The target is a flavin reductase from Actinomycetes, possibly just one domain of it. Its binding site combines a stretch of strands and loops with a neighboring helical surface, and the binder is a nanobody.

Target sequence: MSRHGVPPVAVGPKMPSEHLPLRPLWLCRRCGQPWPCGAAKLALLAEYREVPVSLFLYLASCLHDAIDDLHRLNPSVTGSAAELFDRFLGWPARVACPPRA

Starting nanobody: QVQLQESGGGLVQAGGSLRLSCTTSGFTFSNDVISWFRQAPGEEREFVGAIVWETDVTLYADSVKGRFTISRDNAKNTFYLQMNSLKTEDTAVYYCAKTTLAELFGPGPIEKYWGQGTQVTVSS

The predicted pose of the binder on its target:
Amino acid sequence: MSRHGVPPVAVGPKMPSEHLPLRPLWLCRRCGQPWPCGAAKLALLAEYREVPVSLFLYLASCLHDAIDDLHRLNPSVTGSAAELFDRFLGWPARVACPPRA
Amino acid sequence: QVQLQESGGGLVQAGGSLRLSCTTSGFTFSNDVISWFRQAPGEEREFVGAIVWETDVTLYADSVKGRFTISRDNAKNTFYLQMNSLKTEDTAVYYCAKTTLAELFGPGPIEKYWGQGTQVTVSS
């Protein structure tokens, strides 16, 4: 039984965009905020709920690509690796175990 | 100060074309990113596309890719959104906004300056 035998749902051209990254600026392709946006973070936590190591590996690959993309866009931009690391990898632990205050 | 002014909106039939302009003044463009957004009544604001001034790198939302093109005219400090093969779902108020690469790749949400918007209406 082929999964390709199920036709895609043709709901018309107004299907909502997912909150996925759009390279090379790493914007959310729906809302235009820096990815991962708030909605993307919630979706990622839900999707990877049972496999948190896989989430970190995915986000680490995104970080690697984002560093490359930034360097290609403007080598003189002084975004630090620490700032990009926090954006891509610093949030999952904070959301999963929020600060007590 | 950041000043942005959109123009070129109007009524057009489906399948038609329209070019929007975003004129900027009073700032340096070296790291600037000019973005286009749209908002239809009762819907959330939606990303359309962006251009990096220094490199002319462009990117587009999936819903408009292949139909819309962003370009610039440095002599006029103007950015364009060329909209081809228009569909009724492209009906919205279109806004341009300015930010920088440093803000986009930095931490946290970005505050953007918006123009007044220009109405695009696509009739069937």
């Amino acid at each position: 039984m082929s999964r390709h035998g199920v036709p895609p749902v043709a709901v018309g051209p107004k299907m909502p965009s997912e909150h996925l990254p759009l390279r090379p600026l790493w914007l959310c392709r729906r809302c235009g905020q820096p990815w991962p946006c708030g909605a993307a973070k919630l979706a990622l936590l839900a999707e990877y709920r049972e496999v948190p190591v896989s989430l970190f590996l995915y986000l680490a690959s995104c970080l690697h690509d984002a560093i490359d993309d930034l360097h290609r866009l403007n080598p003189s931009v002084t975004g630090s690796a620490a700032e990009l690391f926090d954006r891509f990898l610093g949030w999952p632990a904070r959301v999963a175990c929020p600060p007590r205050a | 100060q950041v000043q942005l002014q959109e123009s070129g909106g109007g009524l057009v039939q489906a399948g038609g074309s329209l070019r929007l302009s975003c004129t900027t003044s009073g700032f340096t463009f070296s790291n600037d990113v000019i973005s286009w957004f749209r908002q239809a009544p009762g819907e959330e604001r939606e990303f359309v596309g962006a251009i990096v001034w220094e490199t002319d790198v462009t990117l587009y939302a999936d819903s408009v890719k292949g139909r819309f093109t962003i370009s610039r005219d440095n002599a006029k400090n103007t950015f364009y959104l060329q909209m081809n093969s228009l569909k009724t779902e492209d009906t919205a108020v279109y806004y341009c906004a300015k930010t920088t690469l440093a803000e986009l790749f930095g931490p946290g949400p970005i505050e953007k300056y918006w123009g007044q918007g220009t109405q695009v209406t696509v009739s069937s």

Numbering runs sequentially along each chain, with no antibody scheme applied. All structures and outcomes here are computed, and none has been confirmed by experiment.

The target's strands and loops present L22, P24, L25, W26 and L27, while its helices present L70, L73 and L84. The nanobody meets them with its framework and its binding loops, the CDRs. Each design below modifies the current lead, initially the starting sequence.

## Design 1: position 101

Changing L to S at position 101 is predicted to be very harmful for binding. This CDR3 leucine rests against the target's L73 and V77, and a small polar serine probably cannot cover that greasy surface. The variant has no reliable placement on the target, so leucine stays.

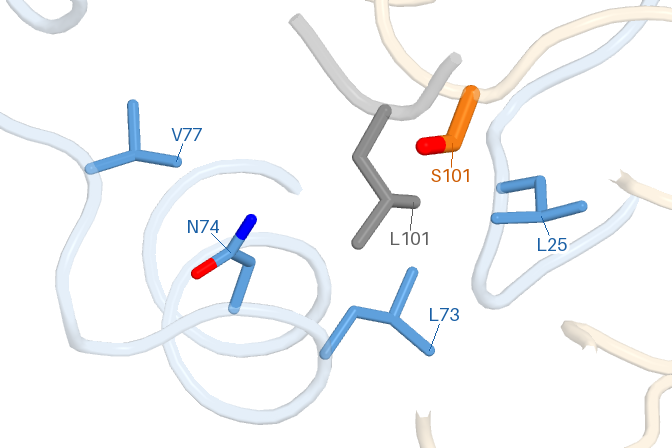
L to S at position 101, with the old side chain gray, the new one orange and target L25, L73, N74 and V77 blue. Each close-up shows one of several predicted models, with close polar atoms joined by dashes; some don't hold up in repeat predictions, and the text doesn't count them.

## Design 2: position 109

For the binder carrying P to R at position 109, predicted association is favored over the current lead. The CDR3 proline has no consistent partner, and arginine only grazes the target's P34, so contacts explain little. Removing proline may let the loop settle differently. This becomes the current lead.

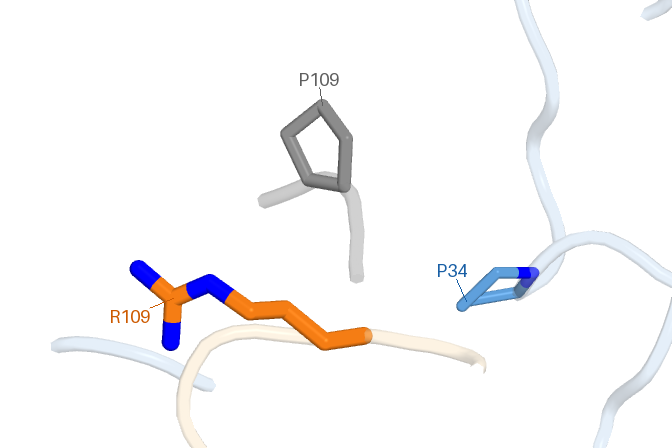
P to R at position 109 near target P34, with the old binder overlaid on the new pose.

## Design 3: position 105

With F to L at position 105, the binder likely ranks below the current lead. This CDR3 ring spans the target's L25 and W26 and its helical A66, L70 and L73. Leucine meets target L70, V77 and G79, apparently failing to bridge the two surfaces. Phenylalanine stays.

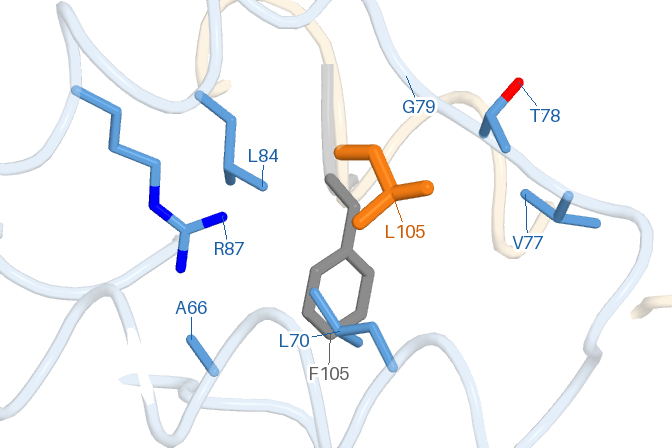
F to L at position 105, with target A66, L70, V77 and G79.

## Design 4: position 59

Judged against the current lead, changing L to V at position 59 leaves the predicted hold neither firmer nor looser. The shorter CDR2 side chain keeps the target's L22 and L25 but gives up P24, suggesting that a smaller hydrophobic group covers enough. The change is not kept.

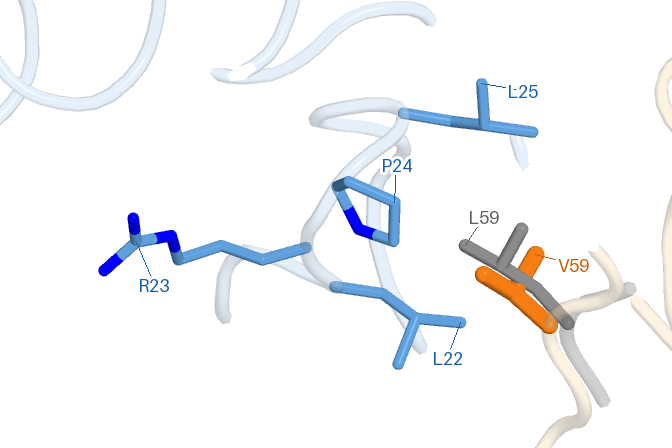
L to V at position 59, with target L22, P24 and L25.

## Design 5: positions 57, 59 and 110

Together, V to M at position 57, L to E at position 59 and I to Y at position 110 are predicted to harm binding greatly. Binder positions 57 and 110 keep their partners, but E59 loses the target's L22 and L25, retaining only P24. Charge on this oily patch is a plausible cause, though not isolated. The lead stands.

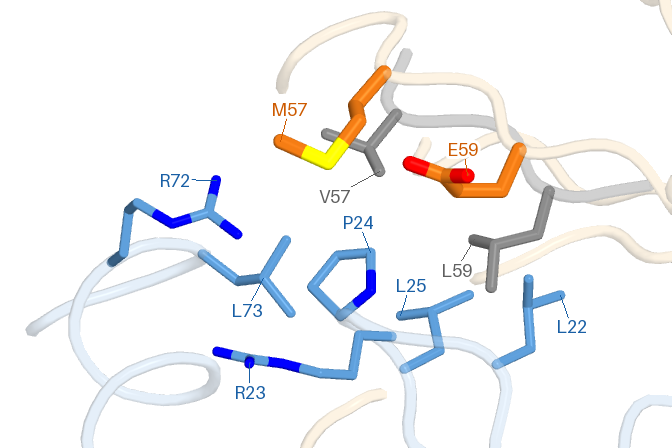
L to E at position 59 and V to M at position 57, with target L22, P24, L25 and L73.

## Design 6: positions 31, 101 and 105

For the binder carrying N to F at position 31, L to Y at position 101 and F to V at position 105, predicted association is on par with the current lead. Valine trades the ring's broad footprint for target S80. Meanwhile, binder F31 lies against target L73 and N74, and binder Y101 hydrogen bonds to the target's L70 backbone. Gains may offset losses, and nothing is carried forward.

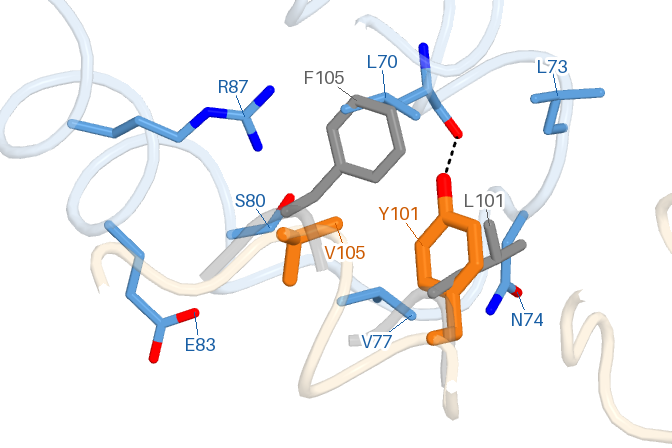
F to V at position 105 and L to Y at position 101, with target L70, N74, V77 and S80.

## Design 7: positions 31, 101 and 111

With N to V at position 31, L to V at position 101 and E to F at position 111, the binder likely ranks above the current lead. In CDR1, V31 settles against target N74, which asparagine only brushes. In CDR3, V101 keeps target L73 and adds N74, while F111 reaches target L27 where glutamate has no regular partner. Extra nonpolar coverage may explain the shared gain, and all three changes carry forward.

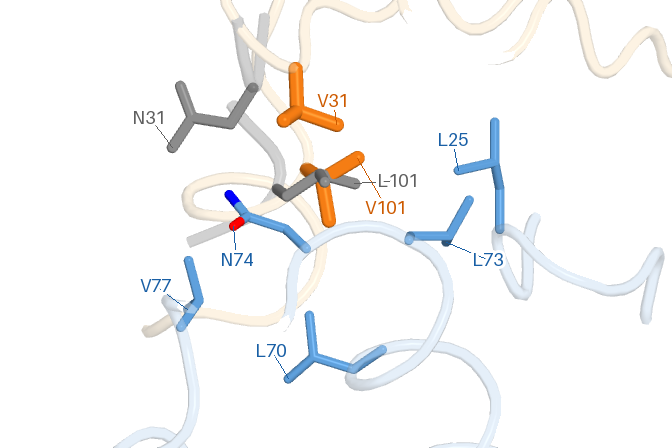
L to V at position 101 and N to V at position 31, with target L73, N74 and V77.

## Design 8: positions 102, 104 and 105

Changing A to Y at position 102, L to D at position 104 and F to S at position 105 gives a far looser predicted hold than the current lead's. In the lead, A102 skims target V77, L104 covers target L25 and L27, and F105 bridges strands and helices. The variant cannot be placed reliably, plausibly because CDR3 loses its hydrophobic center, and is dropped.

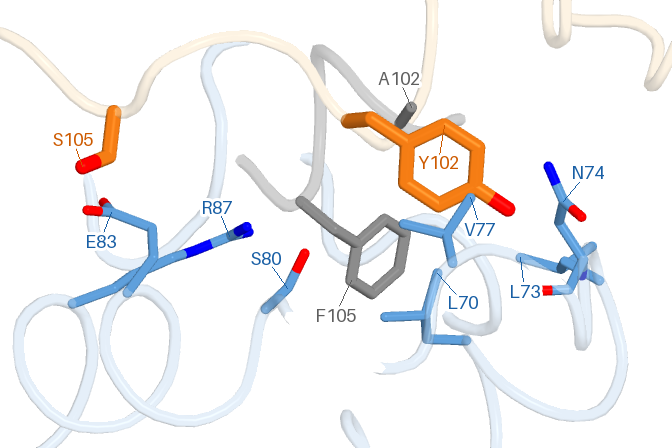
F to S at position 105 and A to Y at position 102, overlaid on the earlier pose, with target L70, L73 and V77.

## Design 9: position 110

Changing I to A at position 110 is predicted to benefit binding. In the current lead, this isoleucine has no persistent target contact. Alanine sits against the target's P34, and the binder's L104 now does too, so the smaller side chain may let CDR3 tuck closer. This becomes the current lead.

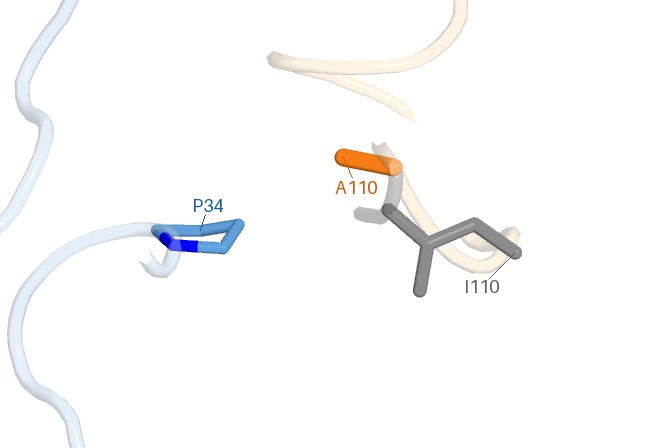
I to A at position 110, with target P34.

## Design 10: positions 52, 105 and 111

For the binder carrying V to Y at position 52, F to M at position 105 and F to T at position 111, predicted association is strongly disfavored relative to the current lead. In CDR2, Y52 keeps target L25, adding L73 and a hydrogen bond to N74. However, methionine misses target L25 and W26, and threonine misses target L27. Losing both rings may outweigh the new bond, and the lead stands.

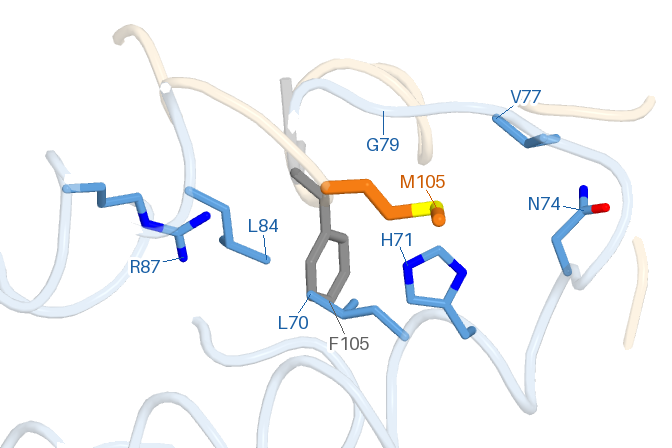
F to M at position 105, with target L70, V77 and L84.

## Design 11: positions 59, 100 and 111

With L to D at position 59, T to R at position 100 and F to P at position 111, the binder likely ranks far below the current lead. Aspartate keeps only target L22, proline loses target L27, and position 100 remains unengaged. The binder's F105 also leaves target L25 and W26. Poorer coverage of the strands may be responsible, and the changes are discarded.

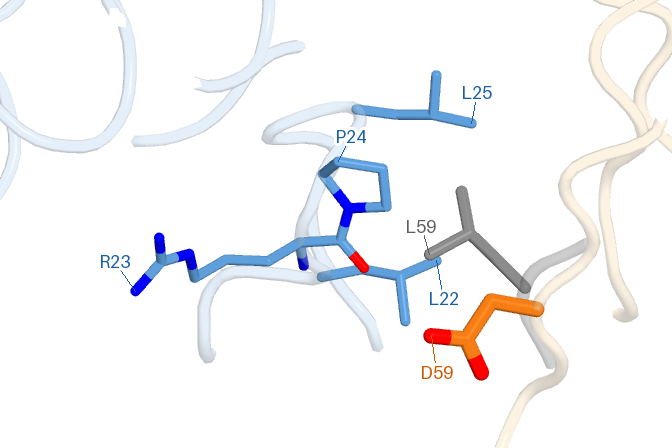
L to D at position 59, with target L22, P24 and L25.

## Design 12: position 99

Judged against the current lead, changing T to S at position 99 leaves the modelled hold about the same. Neither CDR3 residue consistently touches the target, so the missing methyl group probably matters little. Threonine stays.

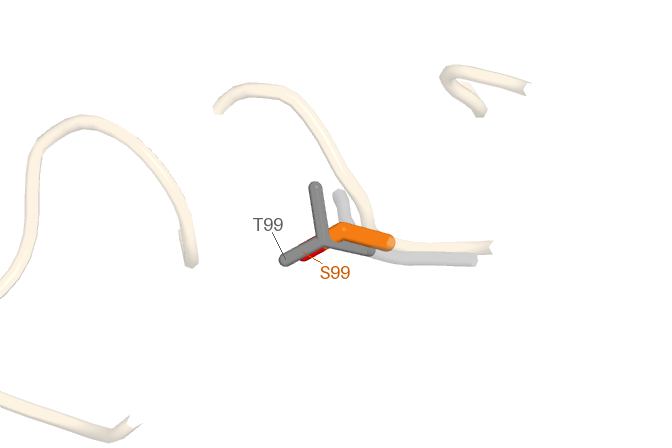
T to S at position 99, with no target residue close enough to draw.

## Design 13: positions 33, 59 and 111

Combining V to I at position 33, L to D at position 59 and F to P at position 111 is predicted to be very harmful for binding. The original residues collectively cover the target's L22, P24, L25 and L27. Disrupting that hydrophobic layer is a likely cause, but the variant yields no dependable pose to inspect. The lead is unchanged.

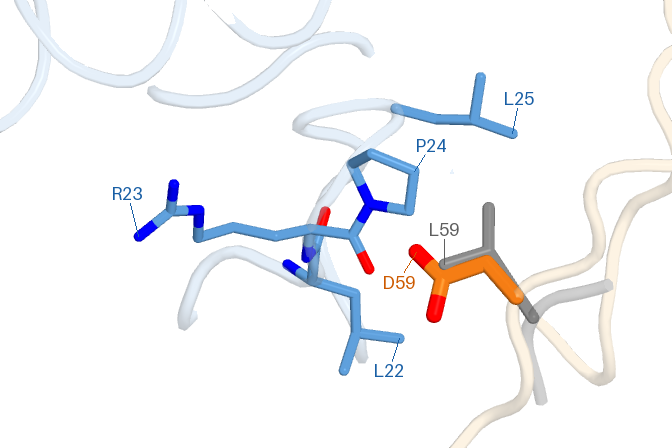
L to D at position 59, with target L22, R23, P24 and L25.

## Design 14: position 35

For the binder carrying S to F at position 35, predicted association is strongly disfavored relative to the current lead. This CDR1 serine makes no lasting target contact. Phenylalanine reaches target L27, but the binder's F111 loses that same residue, and its L104 loses target P34. The new ring may crowd CDR3 out of place, and serine stays.

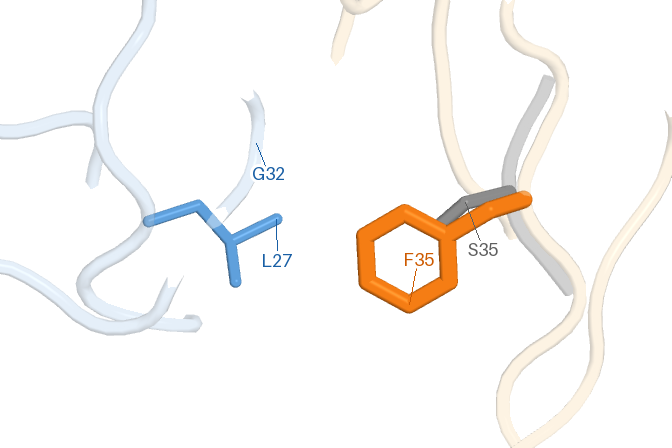
S to F at position 35, with target L27 and G32.

## Design 15: position 101

With V to E at position 101, the binder likely ranks far below the current lead. Glutamate hydrogen bonds to target N74 and meets V77, but gives up valine's contact with L73. The binder's L104 also leaves target L25, L27 and P34. A polar bond seems a poor trade for hydrophobic packing here, and valine stays.

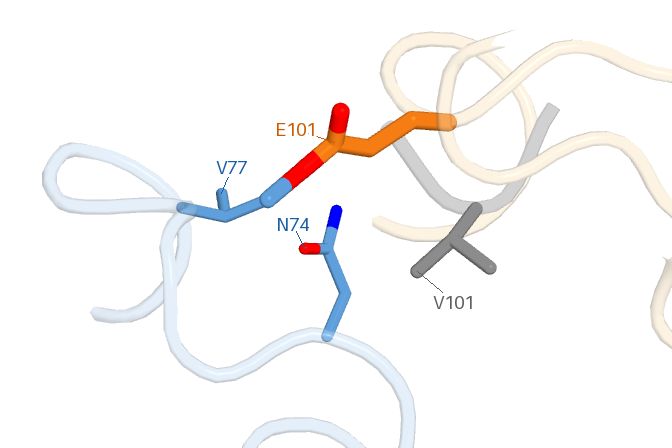
V to E at position 101 near target N74 and V77, with the old binder overlaid on the new pose.

## Design 16: position 101

Judged against the current lead, changing V to I at position 101 makes the expected hold neither firmer nor looser. Both branched, nonpolar side chains lie against the target's L73 and N74, suggesting that the extra carbon fits but adds little. Valine is retained.

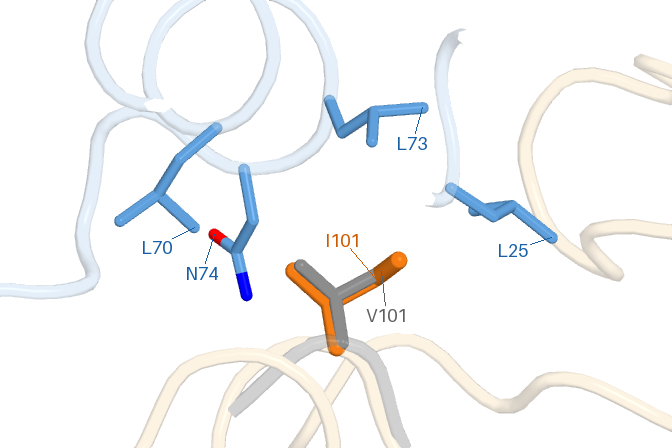
V to I at position 101, with target L25, L70, L73 and N74.

## Design 17: positions 59, 110 and 111

Together, L to D at position 59, A to I at position 110 and F to Y at position 111 are predicted to harm binding severely. The new residues form hydrogen bonds with target L25, Q33 and G32, respectively. Yet aspartate loses target P24, tyrosine loses target L27, and the binder's V33 and F105 leave target L25. The bonds apparently cannot repay the lost packing, and the lead stands.

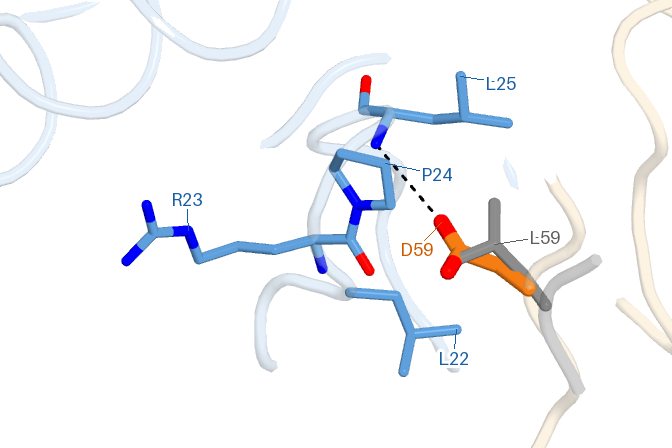
L to D at position 59, with target L22, P24 and L25.

## Design 18: position 33

For the binder carrying V to L at position 33, predicted association is disfavored relative to the current lead. Both CDR1 residues touch target L25, but with leucine, the binder's F105 loses that residue and its V101 loses target L73. The extra bulk may nudge CDR3 aside. Valine stays.

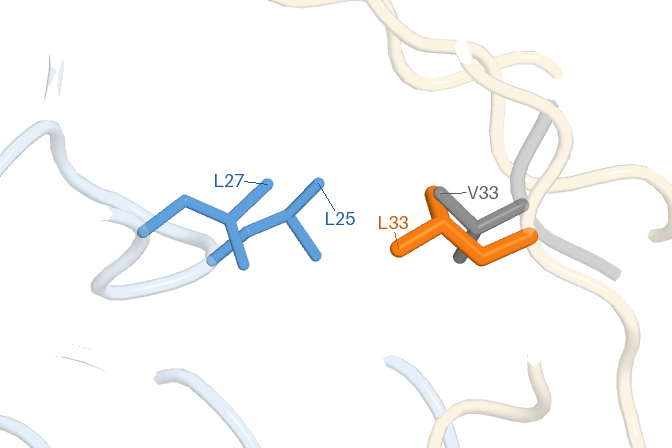
V to L at position 33, with target L25 and L27.

## Design 19: positions 57, 59 and 100

With V to T at position 57, L to D at position 59 and T to S at position 100, the binder likely ranks far below the current lead. Binder T57 keeps target P24 and adds L73, while position 100 stays unengaged. Aspartate retains only target L22, and binder F105 slips off target L25 and W26. Charge at position 59 is again the suspect, and nothing is kept.

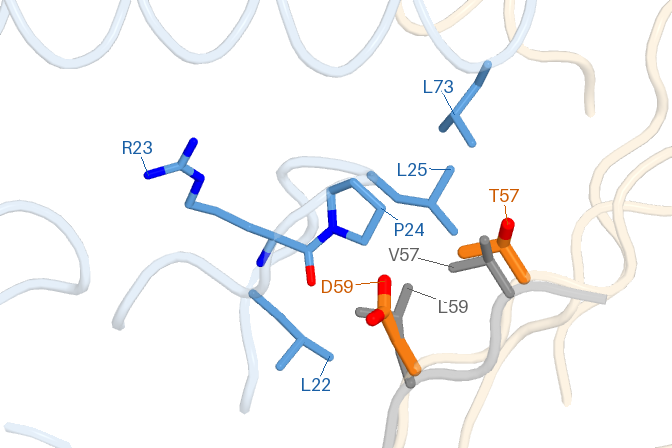
L to D at position 59 and V to T at position 57, with target L22, P24, L25 and L73.

## What the predictions favor

Design 9 ranks best overall, with predicted binding far better than the start's. It carries N to V at position 31, L to V at position 101, P to R at position 109, I to A at position 110 and E to F at position 111.

Final nanobody: QVQLQESGGGLVQAGGSLRLSCTTSGFTFSVDVISWFRQAPGEEREFVGAIVWETDVTLYADSVKGRFTISRDNAKNTFYLQMNSLKTEDTAVYYCAKTTVAELFGPGRAFKYWGQGTQVTVSS

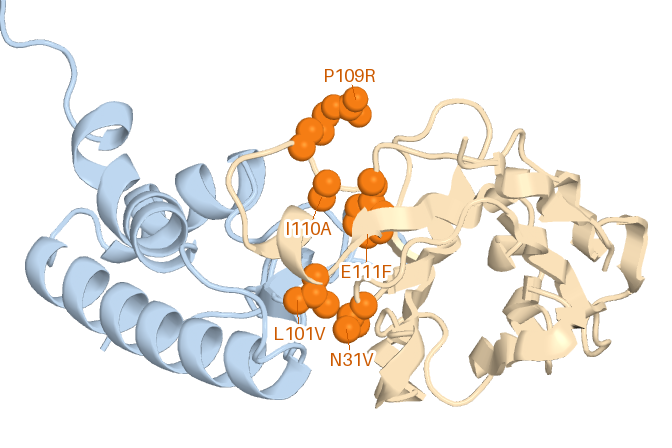
The final complex, with the target pale blue, the binder pale orange and side chains that differ from the start as orange spheres.

The predictions favor hydrophobic coverage across both parts of the site. At binder position 105, phenylalanine links the target's L25 and W26 to its helices, and the only replacement that breaks even comes with new aromatic residues elsewhere. Position 101 suits valine or isoleucine against target L73, and position 59 suits leucine or valine against target L22 and L25.

Around this center, the binder's L104 and F111 cover target L27, with arginine favored over proline at position 109 and alanine over isoleucine at 110. The framework adds contacts that are never varied: its F47 lies across target L22 and L27, and its D62 forms a salt bridge with target R29.

The predictions argue against serine or glutamate at position 101 and extra bulk at 33 or 35. Acidic residues at 59 also look risky, although they appear only alongside other changes. Above all, the modelled interface favors keeping nonpolar packing intact over trading it for hydrogen bonds.